Q: The target is an AlpA family transcriptional regulator from Nannocystis, possibly just one domain: MGWKPASASSALLRASEVAEWIGSTEAQVRNMRARAQLPPPVKIPGLGVRWLRSDLEKWLAQFGERH
The starting binder is a nanobody: QVQLQESGGGLVAAGGSLRLSCAASGNVDIINTMGWYRQAPGKERELVASILFVRFTNYADSVKGRFTISRDNAKNTVYLAMASLKPEDTAVYYCAASDELTGKGGKLPESEVNYWGQGTQVTVSS

This is the structural model for those sequences.
Amino acid sequence: MGWKPASASSALLRASEVAEWIGSTEAQVRNMRARAQLPPPVKIPGLGVRWLRSDLEKWLAQFGERH
Amino acid sequence: QVQLQESGGGLVAAGGSLRLSCAASGNVDIINTMGWYRQAPGKERELVASILFVRFTNYADSVKGRFTISRDNAKNTVYLAMASLKPEDTAVYYCAASDELTGKGGKLPESEVNYWGQGTQVTVSS
């Protein structure tokens, strides 16, 4: 079974959804953002920080084969 | 400050199986990649397997198909399931952790390892 996002249809993901998607934790996602280790997020007034699903897909493509 | 504690090493007959565990404690949220290195007497330490987050894995050719790395982020623990063990697998096995994403090709280069465990001995008798 290949790895798949929990919210596959969402175009914008919050930190918790990114964590679930990559198999990490929210705290790890926040640390990666702070260290510029994730694609830059967008800030949405009233909603806060979100990541574009397409940016995350491009970012994930740089890592090795799934097991 | 991250501490790594290995367990599960020991003596096993050739063809046998063994499961190593490595629990991380301290500032664990900065850890992106974990893995296992091994060092036999008189040889250089070599990467055995690595895992980025819980799913992007890499294996040394010599262990591919016999060893499986996995990770439980809730327990901050990485595992190495070793099957079909051979005498040449005899070594001290070291848990390794990095705050970097994996290098090109998903491998964890030794220069990117920030934290090491104390090592656990695996001995495979012929």
Where do they meet?

A: On a largely helical surface. The binder's CDR2 covers a hydrophobic patch formed by the target's Ile22, Met32, Trp59, Leu60 and Phe63. CDR1 lies along target Ala27, Gln28 and Met32, while CDR3 reaches target Arg35, Gln37, Trp59 and Phe63. Numbering is sequential along each chain, without an antibody scheme. Every structure and binding outcome here is computed, not measured.

Q: Take the best design so far as the reference. Could proline in place of the binder's Arg55, with isoleucine in place of Thr102, weaken the interaction?

A: Yes, it is predicted to weaken it. Arg55 in CDR2 rests against target Trp3, and Thr102 in CDR3 grazes target Phe63. The mutant has no reliably predicted placement, so its contacts cannot explain the drop.

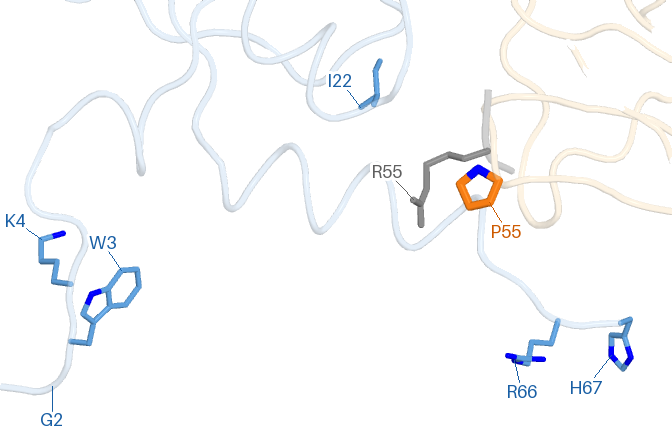
Proline in place of Arg55 near target Trp3, Ile22 and Arg66, with the old side chain gray, the new one orange and target residues blue. Here and below, any dashes link polar atoms that lie close in one sampled model; the description keeps to bonds found in a majority of the models.

Q: What is the expected outcome of tyrosine in place of Arg55 and tryptophan in place of Phe56?

A: Likely much improved, and this becomes the reference. Tyr55 trades target Trp3 for Ile22, Gly23 and Arg66, and forms a backbone hydrogen bond with His67. Trp56 keeps target Leu60 and Phe63, adds Ile22 and Arg66, and hydrogen-bonds to the Gly64 backbone. Broad rings with polar groups plausibly suit this border between hydrophobic patch and loop, though the credit cannot be divided.

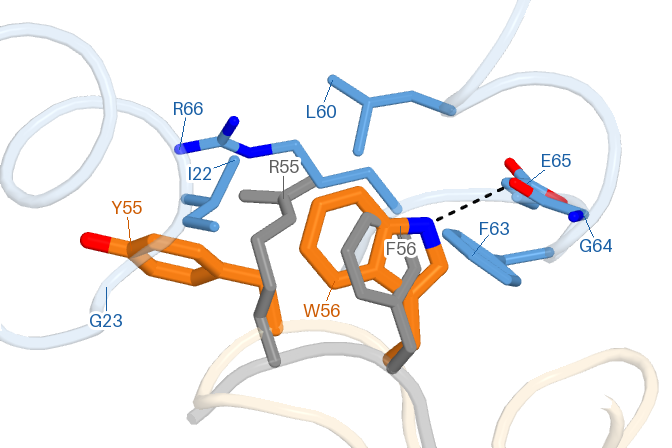
Tyrosine in place of Arg55 and tryptophan in place of Phe56, beside target Ile22, Phe63 and Arg66.

Q: Does glutamate in place of Asp99, with leucine in place of Glu112, weaken or strengthen the association?

A: It is predicted to strengthen it, and both CDR3 mutations carry forward. Glu99 retains the salt bridge to target Arg35 and the backbone hydrogen bond to Gln37. Its extra length may let the loops settle differently, since binder Ile30 now meets Arg35. Position 112 has no lasting target contact either way.

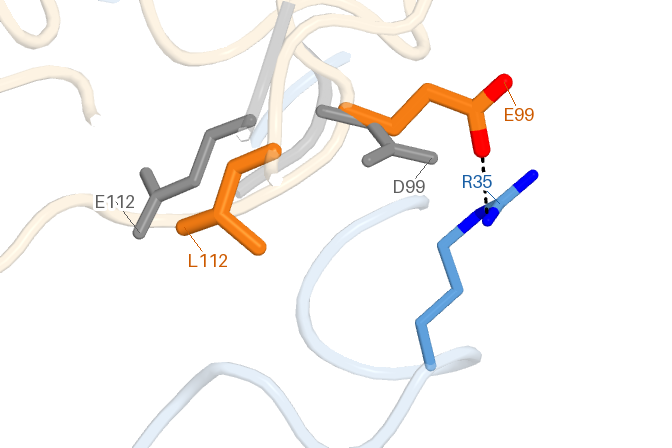
Glutamate in place of Asp99 and leucine in place of Glu112, with target Arg35.

Q: I'm deciding whether to order tyrosine in place of Phe53 with valine in place of Thr57. Better or worse?

A: Far worse, by prediction, so the reference stays. In CDR2, Phe53 sits against target Ile22, Met32 and Trp59. Tyr53 loses Trp59 and picks up Ser24 and Gln28, perhaps because its hydroxyl fits the hydrophobic patch poorly. Val57 leans more fully on target His67, but binder Ile30 and Asn32 lose packing.

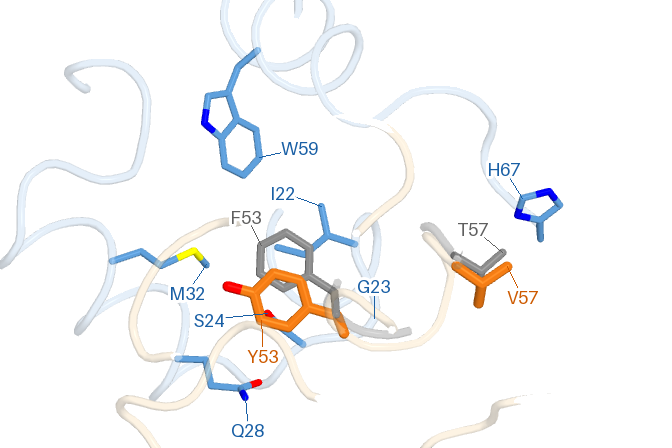
Tyrosine in place of Phe53 and valine in place of Thr57, near target Met32, Trp59 and His67.

Q: Would isoleucine in place of Phe53, with serine in place of Glu99, be preferred?

A: No, the reference is predicted to bind better. Ile53 touches target Ile22, Ser24 and Met32 but misses Trp59. Ser99 hydrogen-bonds to target Arg35, yet being neutral it cannot keep the salt bridge. Either loss could matter.

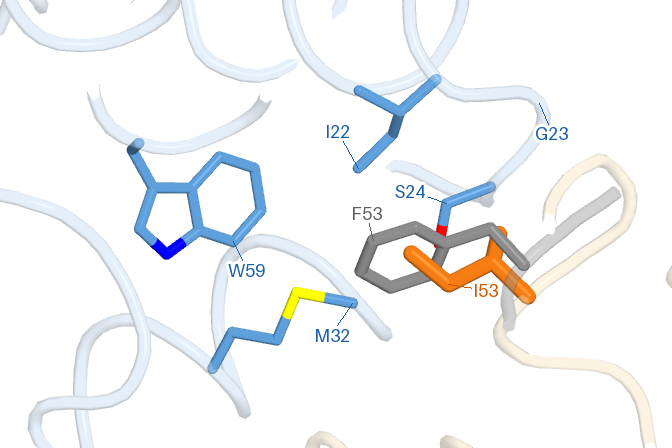
Isoleucine in place of Phe53, among target Ile22, Ser24, Met32 and Trp59.

Q: Tell me plainly whether leucine in place of Tyr55, with threonine in place of Leu101, helps or harms.

A: It harms predicted binding greatly. Leu55 keeps target Ile22 and Arg66 but loses Gly23 and the His67 backbone bond. In CDR3, Leu101 spans target Gln37, Trp59 and Phe63, whereas the smaller, polar Thr101 reaches only Phe63. Both changes appear to thin the packing.

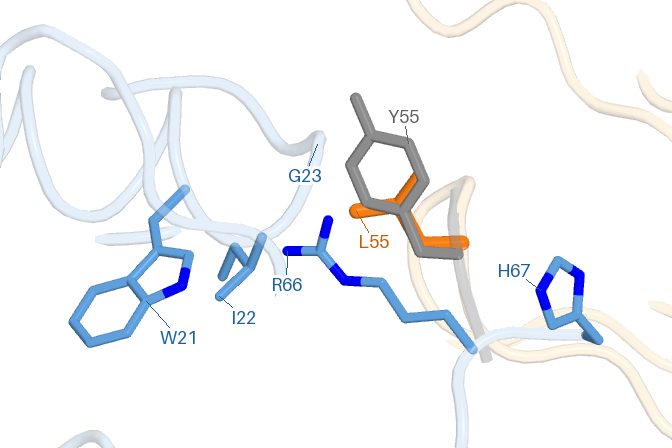
Leucine in place of Tyr55, near target Ile22, Gly23, Arg66 and His67.

Q: Could glutamine in place of Asn32, with histidine in place of Trp56, weaken the interaction?

A: Yes, it is expected to weaken it severely. In CDR1, Gln32 stays against target Met32 but drops the hydrogen bond to Gln37. His56 keeps target Phe63 and Arg66 while losing Ile22, Leu60 and the Gly64 bond. Its ring is probably too small and polar to stand in for tryptophan.

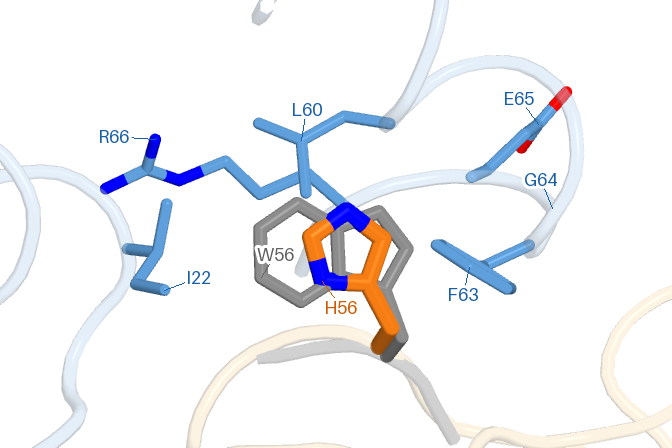
Histidine in place of Trp56, near target Ile22, Leu60, Phe63 and Arg66.

Q: What should I expect from asparagine in place of Asp29 and valine in place of Trp56?

A: Likely much impaired relative to the reference. Asp29 in CDR1 rests on target Ala27, while Asn29 only brushes it and its neighbours. Val56 touches just target Trp3 and Phe63, which suggests that hydrophobicity without reach is insufficient here.

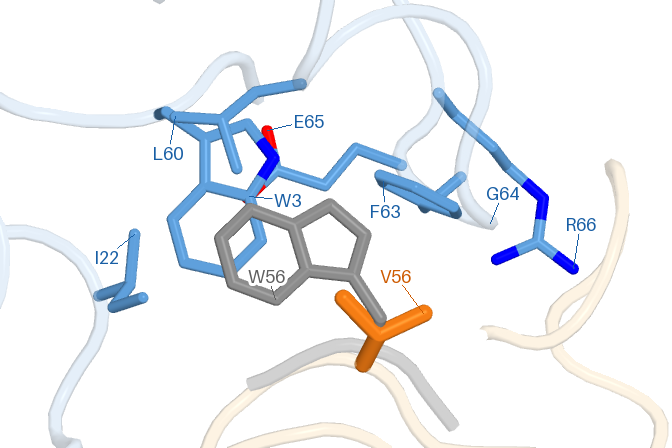
Valine in place of Trp56, near target Trp3, Leu60 and Phe63.

Q: Does asparagine in place of Val54, with phenylalanine in place of Trp56, weaken or strengthen the association?

A: It is predicted to weaken it sharply. Asn54 in CDR2 lies on target Gly23, as valine does. Phe56 covers target Leu60 and Phe63 through Arg66, but loses Ile22 and has no ring NH to donate to Gly64. That may matter, as may the added polarity at 54.

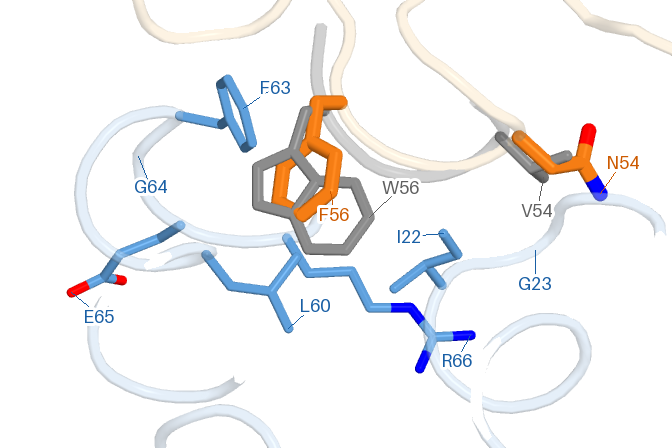
Asparagine in place of Val54 and phenylalanine in place of Trp56, near target Gly23, Phe63 and Gly64.

Q: Suppose I order leucine in place of Val54 with proline in place of Leu101. Better or worse?

A: Better; predicted binding improves, and this becomes the reference. Leu54 stays on target Gly23 and adds a backbone hydrogen bond to it. Pro101 keeps target Gln37 and Trp59 but gives up Phe63. Elsewhere in the binder, Phe53 gains target Ser24 and Gly105 bonds to the Gln62 backbone, although Asn32 loses its bond to Gln37. Proline may hold CDR3 in a useful shape, but neither mutation is isolated.

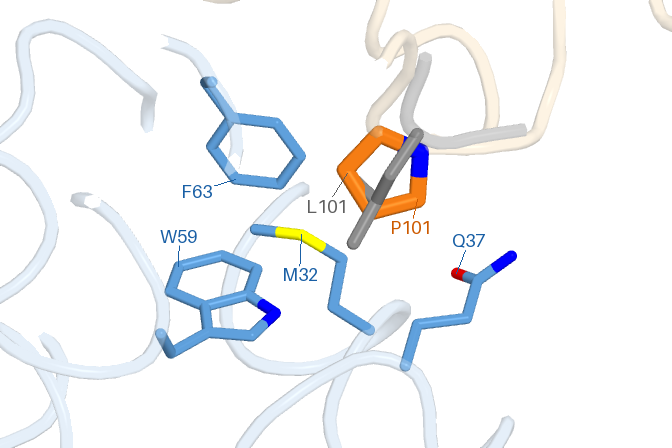
Proline in place of Leu101, near target Gln37, Trp59 and Phe63.

Q: Would leucine in place of Tyr55, with phenylalanine in place of Gly106, be preferred?

A: No, the reference is expected to bind far better. Leu55 keeps target Ile22 and the His67 bond but loses Gly23 and Arg66. In CDR3, Phe106 lies against target Phe63 and Gly64, while the backbone bonds from binder positions 105 and 106 to Gln62 and Phe63 disappear. A bulky side chain may prevent the close approach that glycine allows.

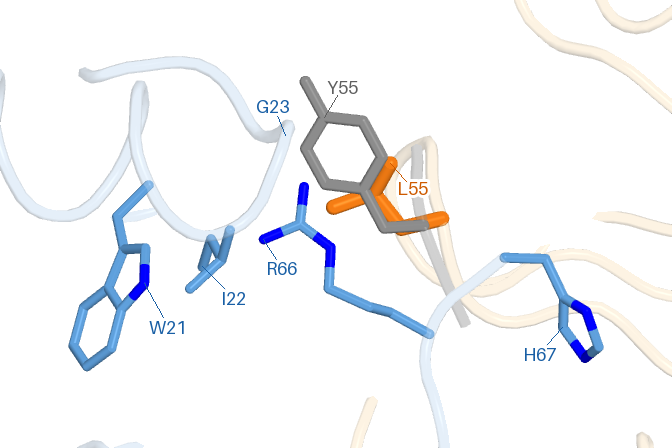
Leucine in place of Tyr55, beside target Ile22, Arg66 and His67.

Q: Does lysine in place of both Asn32 and Tyr55 help or harm?

A: It does great harm to predicted binding. Lys32 keeps target Met32 and hydrogen-bonds to Asn31 and Gln37, but sits near Arg35. Lys55 trades the target His67 bond for one to the Trp21 backbone, and sits near Arg66. Repulsion from these arginines, along with the lost tyrosine ring, plausibly outweighs the new bonds.

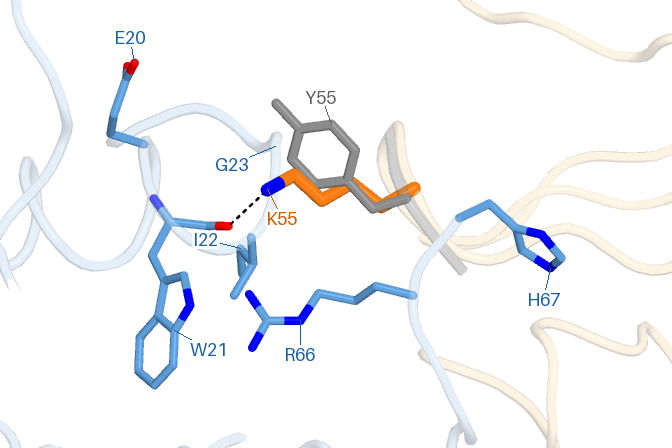
Lysine in place of Tyr55, near target Trp21, Ile22 and Arg66.

Q: Could tyrosine in place of Phe53, with leucine in place of Pro101, weaken the interaction?

A: Yes, by a wide margin in the predictions. Tyr53 again loses target Trp59. Leu101 regains target Phe63, but the backbone bonds from binder Leu54 to Gly23 and Gly105 to Gln62 vanish. Both Tyr53 mutants fare badly, which suggests the hydroxyl is unwelcome.

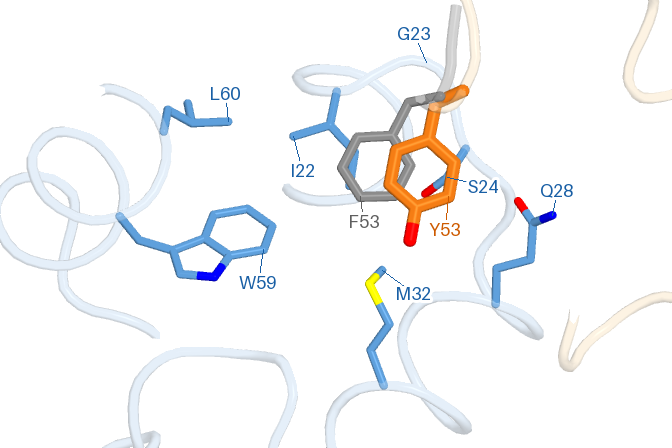
Tyrosine in place of Phe53, among target Ile22, Ser24, Met32 and Trp59.

Q: What is the expected outcome of threonine in place of Val28 and isoleucine in place of Thr57?

A: Likely comparable to the reference, which stays. Position 28 in CDR1 only skims target Gln28 with either residue. Ile57 turns a glancing contact with target His67 into packing and a backbone hydrogen bond, without evident benefit. Extra contact at this edge may be worth little.

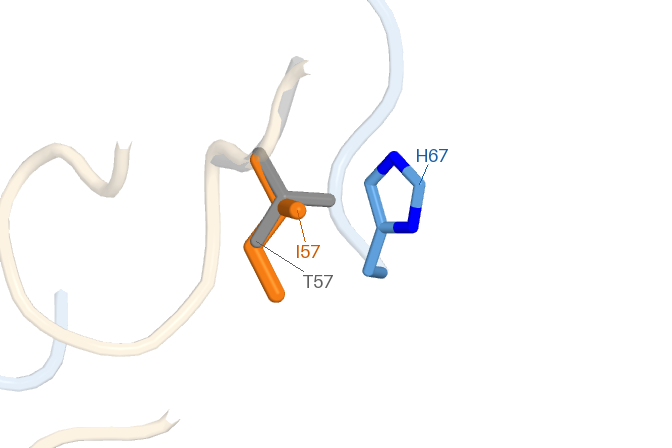
Isoleucine in place of Thr57, beside target His67.

Q: Does arginine in place of Tyr55, with phenylalanine in place of Trp56, weaken or strengthen the association?

A: It weakens it greatly in the predictions. Restoring these starting residues leaves Arg55 on target Ile22 and bonded to the Trp21 backbone, and Phe56 on just Leu60 and Phe63. The links to target Gly64, Arg66 and His67 go, supporting the idea that the tyrosine and tryptophan together secure that loop.

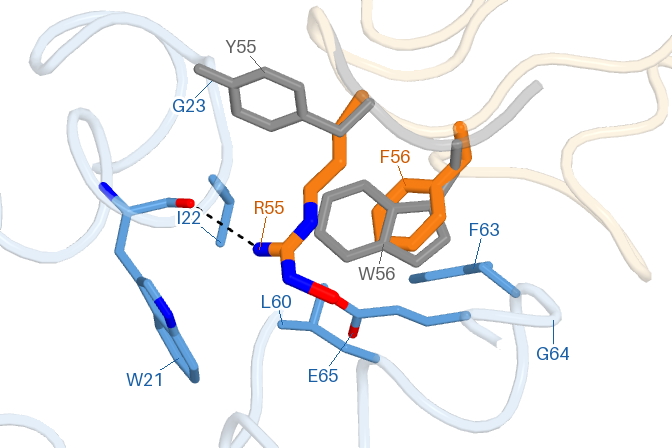
Arginine in place of Tyr55 and phenylalanine in place of Trp56, near target Trp21, Ile22 and Phe63.

Q: I'm considering isoleucine in place of Trp56 with threonine in place of Glu100. Better or worse?

A: Worse; predicted binding drops. Ile56 retains only target Phe63, and position 100 in CDR3 makes just a faint contact with target Gln37 either way. The lost tryptophan is the likelier cause.

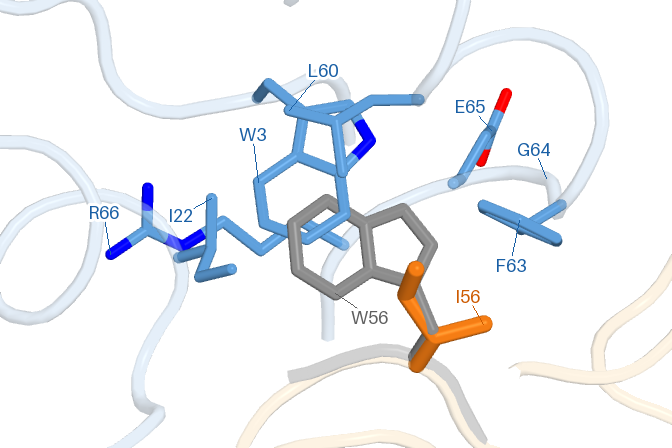
Isoleucine in place of Trp56, near target Ile22, Leu60 and Phe63.

Q: Would methionine in place of Pro101, with proline in place of Gly103, be preferred?

A: No, the reference is predicted to bind more strongly. Met101 adds target Phe63 to Gln37 and Trp59. Gly103 lightly touches target Gln62 and Phe63, Pro103 only Gln62. Binder Gly105 and Gly106 both lose their backbone bonds, so moving the proline may reshape CDR3 unfavorably.

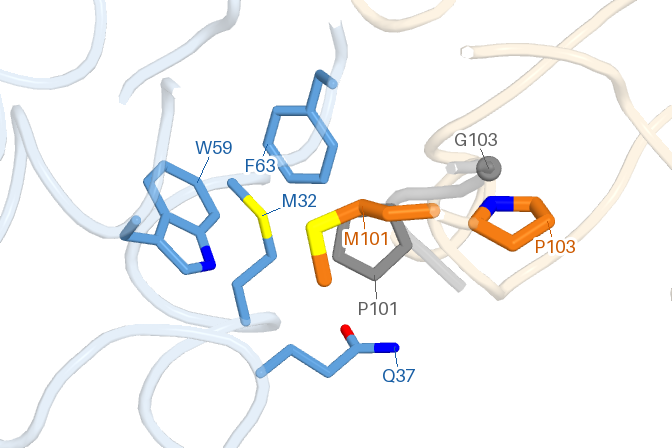
Methionine in place of Pro101 and proline in place of Gly103, near target Gln37, Trp59 and Phe63.

Q: Plainly, does phenylalanine in place of Trp56, with leucine in place of Pro101, help or harm?

A: It harms predicted binding. Phe56 lies along target Leu60 and Phe63 through Arg66, without Ile22 or the Gly64 bond. Leu101 regains target Phe63, but binder Gly105 and Gly106 again lose their backbone bonds. Those bonds may be worth more than the added packing.

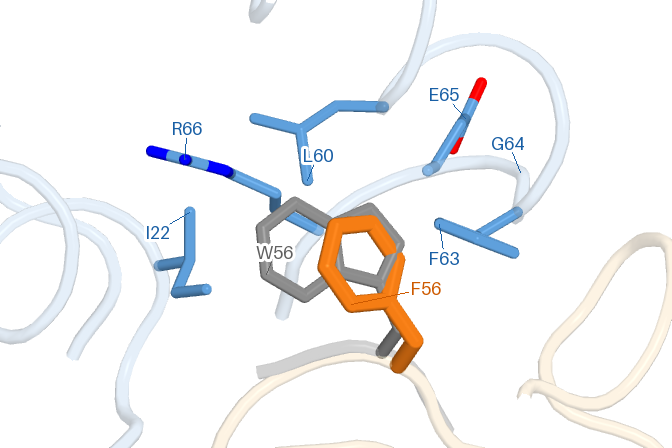
Phenylalanine in place of Trp56, near target Ile22, Phe63, Gly64 and Arg66.

Q: Which design is best overall?

A: The one carrying Leu54, Tyr55, Trp56, Glu99, Pro101 and Leu112. It has a confidently modelled interface and is predicted to bind far better than the start: QVQLQESGGGLVAAGGSLRLSCAASGNVDIINTMGWYRQAPGKERELVASILFLYWTNYADSVKGRFTISRDNAKNTVYLAMASLKPEDTAVYYCAASEEPTGKGGKLPESLVNYWGQGTQVTVSS

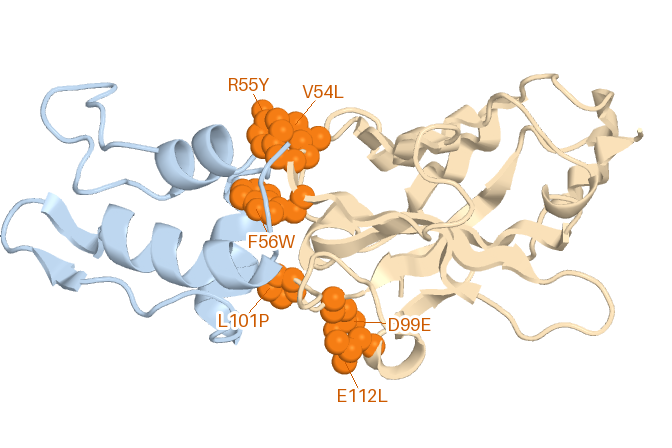
The final complex, with the target pale blue, the binder pale orange and side chains that differ from the start as orange spheres.

Q: What does this target want from a binder?

A: The predictions favor an aromatic CDR2: Phe53 against the target's Ile22, Met32 and Trp59, Tyr55 along Gly23, Arg66 and His67, and Trp56 bridging Ile22, Leu60 and Phe63 while bonding to Gly64. Beside them, Leu54 suits target Gly23. In CDR3 they favor an acidic residue at 99 facing target Arg35, proline at 101 against Trp59, and glycines at 105 and 106 that pair with the target backbone.

They disfavor tyrosine or isoleucine at binder position 53, smaller side chains at 55 or 56, positive charges near target Arg35 and Arg66, and bulk at 106. Because the mutations come in pairs, the evidence is firmest at 53, 55 and 56, where several different mutants agree.